# Nanobody design against a peptidase C39 domain

The target is a peptidase C39 domain-containing protein from Paenibacillus.

Target sequence: MARRRVPYVAQIHQSECGLCCLAMISAYYQKEVSLYSLRERADVRRDGITLLQLKRIAESIGFDVKAYRIESIHQFKQVTLPAILHWNQGHYVVLEKIERNHARIVDPPFGRIKLSLKNFSKQFTGFLMTVDVTE

Starting nanobody, numbered sequentially like the target: QVQLVESGGGLVQPGGSLRLSCAASGSLASARETGWYRQAPGEQRESVASMLSGGLVLYADSVKGRFTISRDNAKNTVALQMNSLKPEDTAVYYCHARLLENKKGKRYWGQGTQVTVSS

Backbone model:
Amino acid sequence: MARRRVPYVAQIHQSECGLCCLAMISAYYQKEVSLYSLRERADVRRDGITLLQLKRIAESIGFDVKAYRIESIHQFKQVTLPAILHWNQGHYVVLEKIERNHARIVDPPFGRIKLSLKNFSKQFTGFLMTVDVTE
Amino acid sequence: QVQLVESGGGLVQPGGSLRLSCAASGSLASARETGWYRQAPGEQRESVASMLSGGLVLYADSVKGRFTISRDNAKNTVALQMNSLKPEDTAVYYCHARLLENKKGKRYWGQGTQVTVSS
Repeated sequence: MARRRVPYVAQIHQSECGLCCLAMISAYYQKEVSLYSLRERADVRRDGITLLQLKRIAESIGFDVKAYRIESIHQFKQVTLPAILHWNQGHYVVLEKIERNHARIVDPPFGRIKLSLKNFSKQFTGFLMTVDVTE
Repeated sequence: QVQLVESGGGLVQPGGSLRLSCAASGSLASARETGWYRQAPGEQRESVASMLSGGLVLYADSVKGRFTISRDNAKNTVALQMNSLKPEDTAVYYCHARLLENKKGKRYWGQGTQVTVSS
């Protein structure tokens, strides 16, 4: 007898957002890396992808990757951009630029978005990942 | 252009200490990043310790609590104090810098200094 389960809609895990962010940064550095190929490297399950898992994937395709936390927006002066930001509710975005009054992000489902620094601070968890070429 | 020269590598027993030093031919005060990488035979070069332009310091998890990076802007040097050394720390250690004025963030590397931890 097939058990009727409460539909476990596989929530749109931020792991796809994370892989999308990595694909975007790969394109920024002119590496041809498709989302399909990243998906094959990831064991993406309903639990989603952690920042550590995303770091490992980026390293496997040859990037120099550092994942860490910052405590204030002023510390972005020392952060290599573009960078992948951990976002509220387990989401990921690419940070392109911090300006005087706003931040420019690329959000995988919505594209380029300009946010006030107040709204940015509400969403940004403080955890980020820099992705650099090794040359 | 900047030239980086490492010193202080060598052979040491497990549990021992070494201090690596890196002298730069140009100013590191405005460098976006200075630090140390290491590479063991057959492995990728990995970041060991990095000091960013704003003073933020990052360490590889495998060396946290054992290694300390420091920079002397007046002497134009960066150092890595390595304590409680383990055989798995055996590698060539490279001084590294990344300058602000380089649009692509060109990396400058020293020639490397061998660290061998063996009984």

All structures and binding effects here are computed predictions, and none is measured.

## The binder's CDR loops

Problem: Is it worth changing the binder's E to Q at position 33, S to R at 50, L to I at 52 and R to K at 107?

Solution: Probably not; predicted binding falls far below that of the starting design, our reference. In the reference, binder E33 and R107 form salt bridges with target K66 and D64. Q33 gives up a charge and K107 offers fewer hydrogen-bond donors, but no reliable pose emerges, and no single substitution can be blamed.

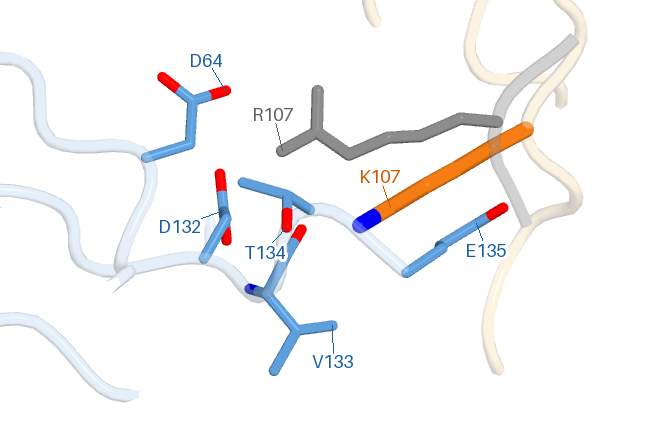
R to K at 107, overlaid on the reference pose near target D64 and E135, with the old side chain gray, the new one orange and target residues blue. Each close-up shows one of several predicted models, with close polar atoms joined by dashes; the description keeps to bonds found in a majority of the models.

Problem: Could E to Y at position 33, G to Q at 54 and R to E at 107 cost the binder some grip?

Solution: Yes, the predicted grip loosens greatly, and the pose is uncertain. Y33 cannot form a salt bridge with target K66, while E107 would face the like charge of D64. Either could contribute.

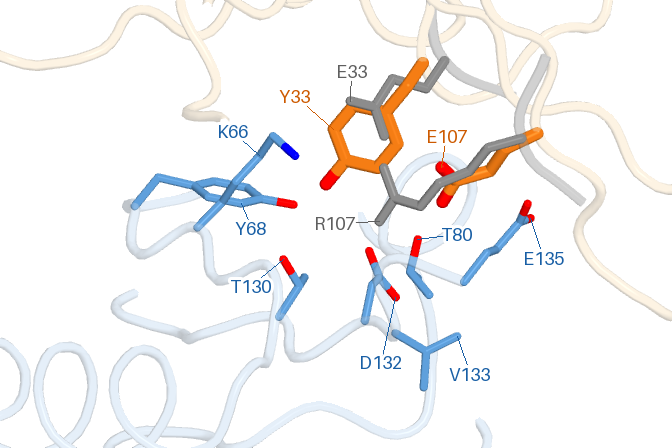
R to E at 107 and E to Y at 33, overlaid on the reference pose near target K66, Y68 and D132.

Problem: Is binding increased, decreased or unchanged by L to I at position 52, G to N at 55, L to Q at 58 and R to Q at 98?

Solution: Decreased, by prediction. In the reference, binder L52 and G55 touch target Q78, L58 rests against K66 and Y68, and R98 pairs with D132. Losing that charge pair may matter, but the variant has no dependable pose to examine.

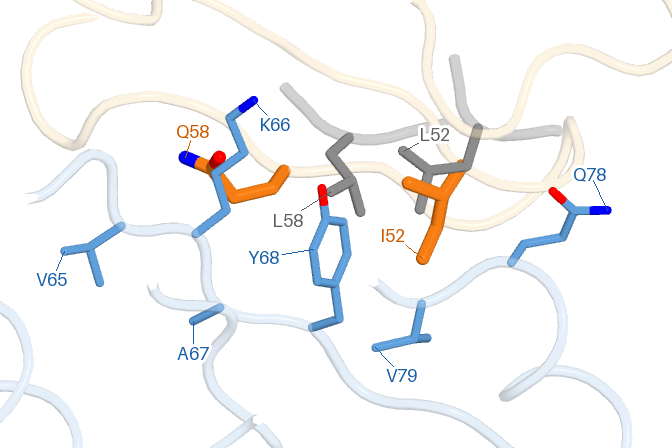
L to Q at 58 and L to I at 52, near target K66, Y68 and Q78.

Problem: What verdict would you give R to N at position 107?

Solution: Strongly unfavourable; predicted binding goes down. Besides pairing with target D64, this CDR3 arginine hydrogen-bonds to the V133 backbone and lies against E135. The variant cannot be placed confidently, probably because asparagine lacks both the reach and the charge.

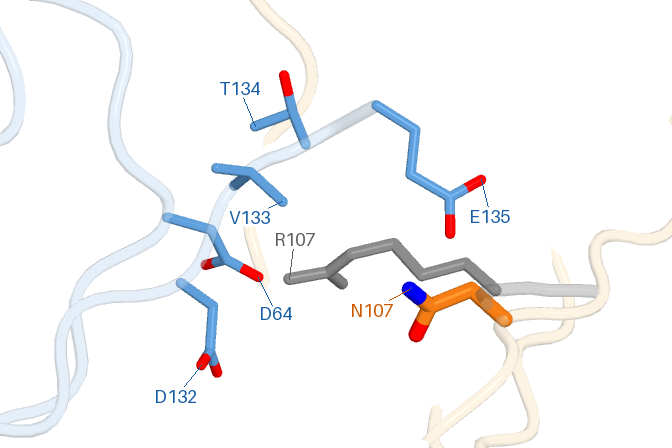
R to N at 107, overlaid on the reference pose near target D64, V133 and E135.

## CDR2 and the target surface from K66 to Q78

Problem: Is S to Y at position 50 worth making?

Solution: Probably not; binding is predicted to fall sharply. Binder S50 only grazes K66 on a target strand. A ring might crowd that spot, though the modelled pose is too uncertain to show it.

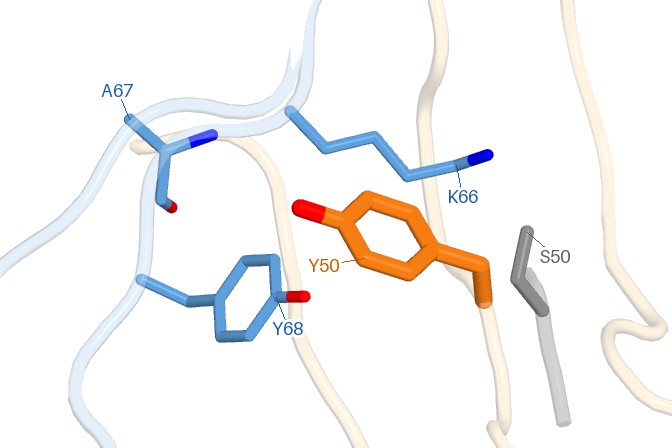
S to Y at 50, near target K66, A67 and Y68.

Problem: Could S to T at position 50, G to P at 54 and G to S at 55 weaken the binder's hold?

Solution: Yes, the predicted hold is far weaker, with no trustworthy pose. Both binder glycines make backbone hydrogen bonds to Q78 on a target helix. Proline and serine restrict the backbone and could disturb this loop, although their effects cannot be separated from threonine's.

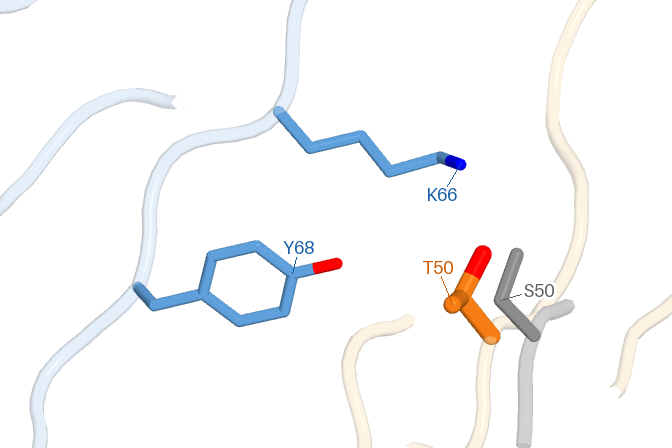
S to T at 50, near target K66 and Y68.

Problem: How would you classify the effect of S to N at position 50, S to A at 53, G to S at 54 and L to F at 56?

Solution: Predicted binding is greatly decreased. Binder S53, G54 and L56 all meet target Q78, and L56 also leans on Y68. Reshaping so much of CDR2 may spoil the fit, but the unresolved pose leaves the cause open.

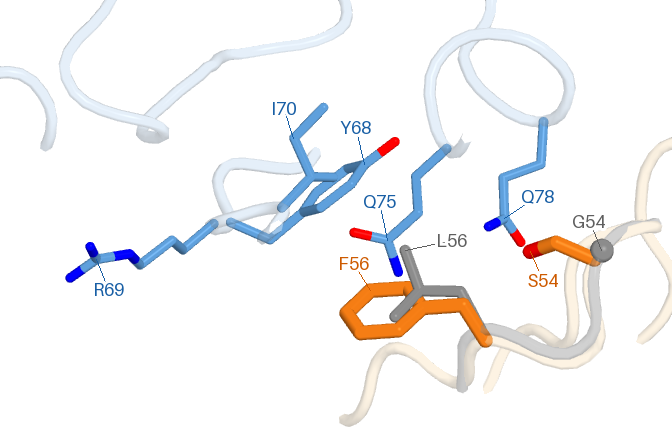
L to F at 56 and G to S at 54, overlaid on the reference pose near target Y68, Q75 and Q78.

Problem: What is your verdict on S to G at position 50?

Solution: Very unfavourable; predicted binding drops and the pose is unreliable. Glycine cannot crowd anything, so bulk is not the whole story here. Serine's faint contact with target K66 does not explain a loss this large.

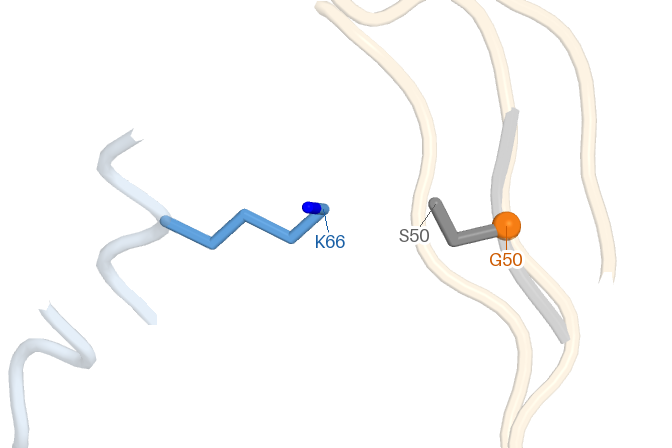
S to G at 50, overlaid on the reference pose beside target K66.

Problem: Would L to R at position 56 be worthwhile?

Solution: Probably not; a steep fall in binding is predicted. Binder L56 nestles against target Y68 and Q78. A long, positive side chain may sit poorly there, near target R69, though no credible pose confirms this.

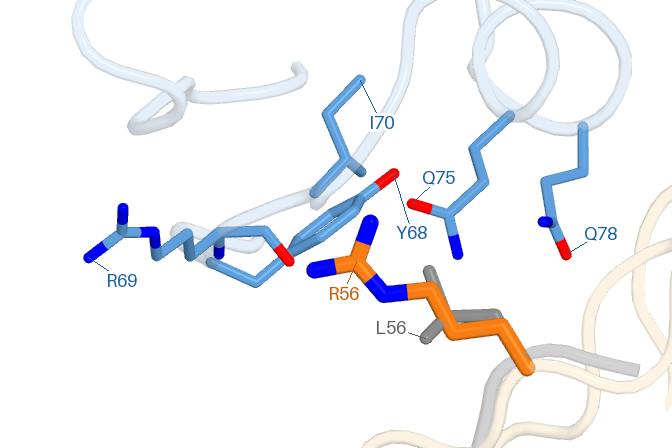
L to R at 56, overlaid on the reference pose near target Y68, R69 and Q78.

## CDR3 and the framework-side end of CDR2

Problem: Could R to Y at position 107 cost the binder some grip?

Solution: Yes, the predicted grip is much looser and the placement doubtful. Tyrosine is large and can hydrogen-bond, but cannot make the salt bridge to target D64. Together with the asparagine result, this suggests that the acidic patch needs arginine's charge.

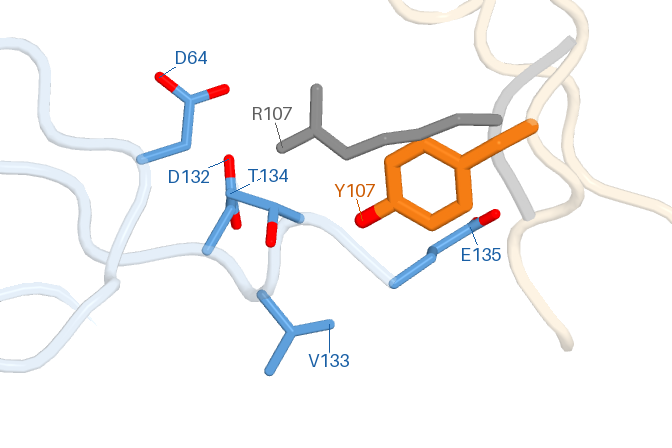
R to Y at 107, overlaid on the reference pose near target D64, D132 and E135.

Problem: Does S to A at position 50 leave binding increased, decreased or unchanged?

Solution: Greatly decreased, by prediction, again without a settled pose. Alanine removes only the hydroxyl. With the glycine and tyrosine results, this suggests a need for a small hydroxyl-bearing side chain, however lightly it touches target K66.

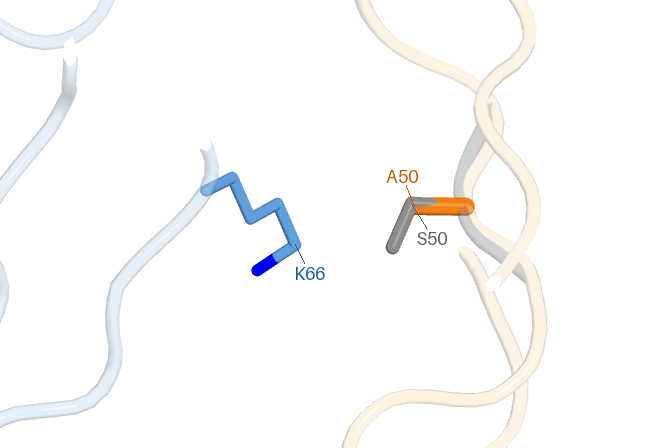
S to A at 50, overlaid on the reference pose beside target K66.

Problem: What verdict would you give K to D at position 103?

Solution: Favourable; predicted binding goes up, and this design becomes the reference. Neither residue at this CDR3 position touches the target steadily, so direct contacts do not explain the gain. Elsewhere, binder R32 settles against target Q78 and L52 against Y68, G55 and L56 release Q78, and R107 approaches the like-charged K66. The charge reversal may act indirectly, through loop shape or overall charge.

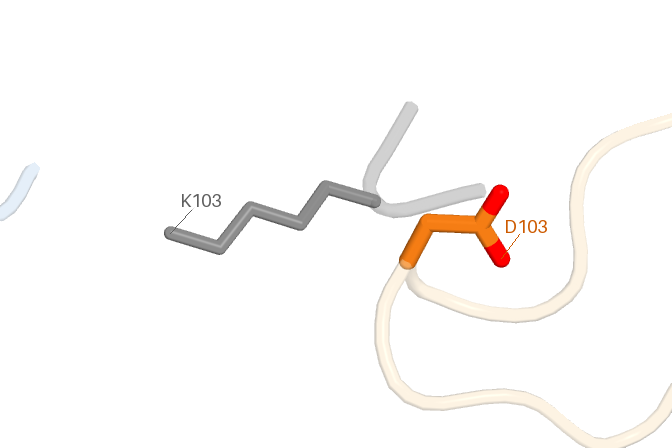
K to D at 103, with no target residue close enough to be drawn.

## CDR1 and CDR2 around target Q78

Problem: Is it worth adding R to L at position 32, S to P at 50, G to R at 54 and L to F at 58?

Solution: Probably not; binding is predicted to fall a long way, and no pose is convincing. Binder R32 and G54 meet target Q78 in the reference, while S50 and L58 face K66. Losing the hydroxyl at 50 is a plausible cause, but it is not isolated here.

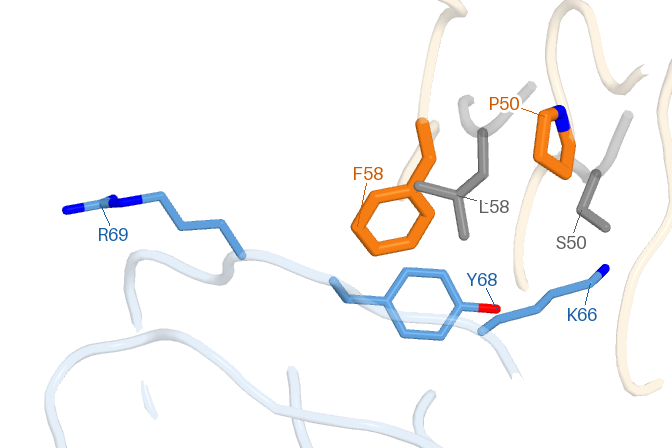
L to F at 58 and S to P at 50, near target K66, Y68 and R69.

Problem: Could R to S at position 32, G to L at 54 and L to V at 56 weaken the binder's hold?

Solution: No, the predicted hold tightens, and all three join D103 in the reference. Where glycine offered only backbone, binder L54 packs against Q75 and Q78 on the target helix. The smaller S32 and V56 merely brush the target. Binder E33 and S50 now press against K66, and D103 reaches target R3. Leucine covering the glutamines' carbon chains is a plausible benefit, but the credit belongs to the set.

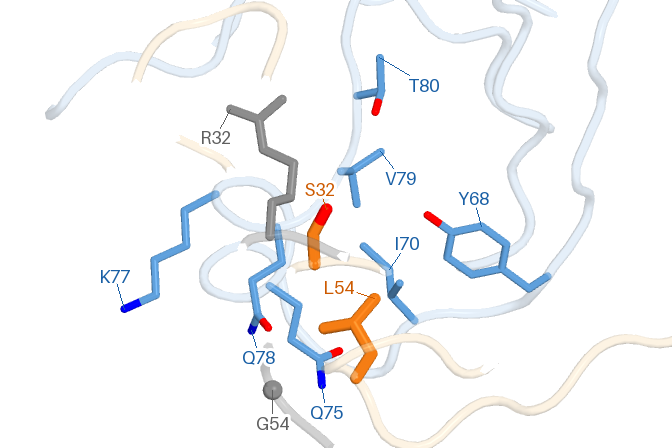
G to L at 54 and R to S at 32, near target Y68, Q75 and Q78.

## The target strand around Y68

Problem: How would you classify the effect of L to S at position 58?

Solution: Predicted binding is decreased. Binder S58 keeps leucine's contact with target Y68 and hydrogen-bonds to the A67 backbone, but no longer covers K66. Binder S50 gains a hydrogen bond to Y68 and V56 meets I70, while W109 leaves T134. In this setting, the new contacts apparently do not repay the lost packing.

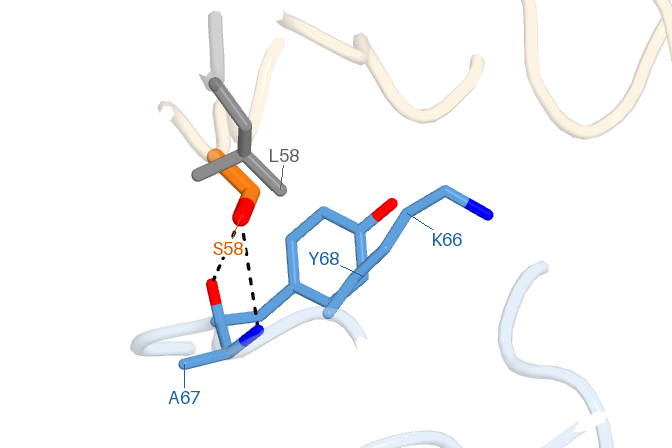
L to S at 58, near target K66, A67 and Y68.

Problem: What is your verdict on A to L at position 31, V to A at 56, L to S at 58 and K to E at 104?

Solution: Favourable; predicted binding rises, and all four enter the reference. Binder S58 again trades packing on target K66 for a bond to the A67 backbone, but now the pose shifts. Binder E33 and S50 hydrogen-bond to Y68 and L52 packs against Q78, while D103 loses its salt bridge to R3 and W109 leaves T134.

Binder A56 only skims the target, L31 makes no steady contact, and E104 gives up lysine's faint touches on Y28 and T80. Since S58 alone lowers predicted binding, the gain seems to depend on its companions, though we cannot tell which.

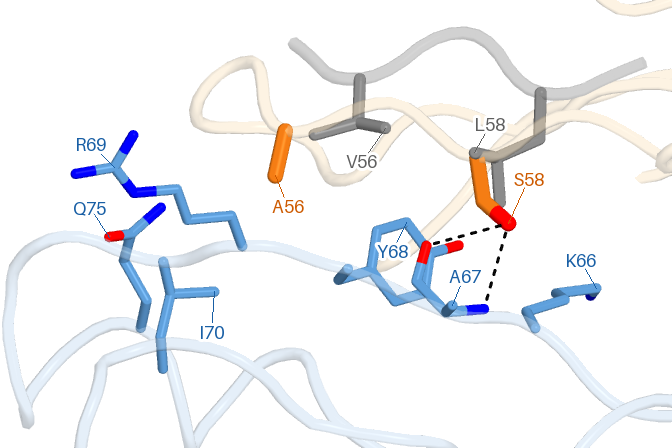
L to S at 58 and V to A at 56, near target A67, Y68 and I70.

Problem: Are S to T at position 50, Y to W at 59 and H to Q at 96 worth making?

Solution: Probably not; binding is predicted to fall, so the reference stays. Binder T50 preserves serine's contacts with target K66 and Y68, but W59 and Q96 lose light touches on K55 and K66, respectively. Binder E33 loses its packing on K66, L100 leaves V79, R107 loses a salt bridge to D132, and R98 nears the like-charged K66. These scattered changes may explain the decline without pointing to one substitution.

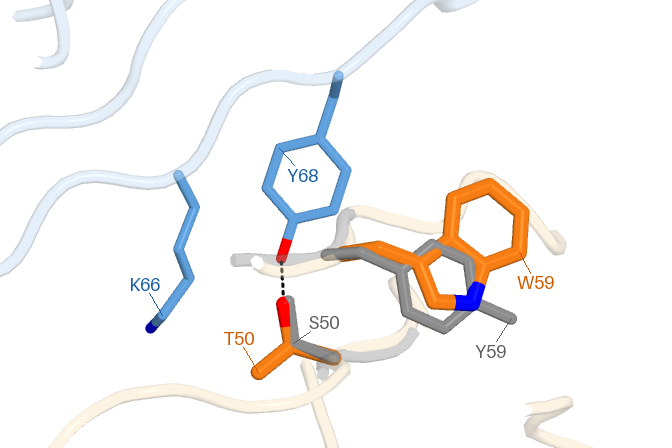
S to T at 50 and Y to W at 59, near target K66 and Y68.

## The whole interface

The best design carries L31, S32, L54, A56, S58, D103 and E104. Its predicted binding is far better than the starting design's, and its interface is modelled with confidence.

Best design: QVQLVESGGGLVQPGGSLRLSCAASGSLASLSETGWYRQAPGEQRESVASMLSLGAVSYADSVKGRFTISRDNAKNTVALQMNSLKPEDTAVYYCHARLLENDEGKRYWGQGTQVTVSS

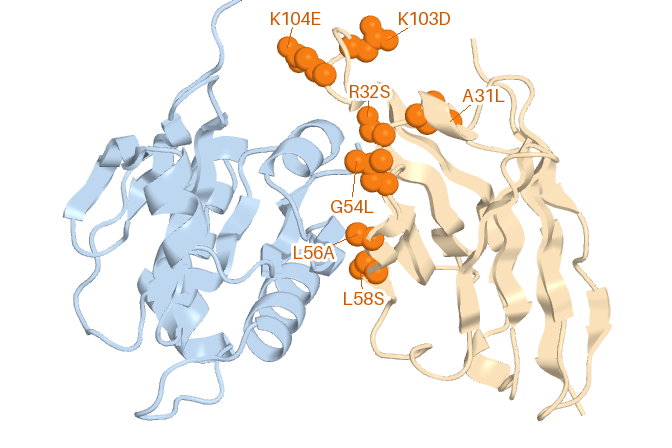
The whole final complex, with the target pale blue, the binder pale orange and side chains that differ from the start as orange spheres.

The predictions favor complementary charges on the target's strands. Binder E33 pairs with K66, R107 with D64 and D132, and R98 with D132. In the framework, Y37 hydrogen-bonds to target D64 and K66, and D61 pairs with R56 on a helix.

Around target Y68, they favor small polar side chains: serine at binder position 50 and, only in combination with other substitutions, at 58. Around target Q75, Q78 and V79, they favor leucine packing from binder positions 52, 54 and 100, supported by S32 and S53 at Q78. Position 56 tolerates small nonpolar residues, and aspartate is preferred to lysine at 103 for reasons the contacts leave unclear.

The predictions argue against giving up R107, removing the hydroxyl or adding a ring at position 50, and placing arginine at 56.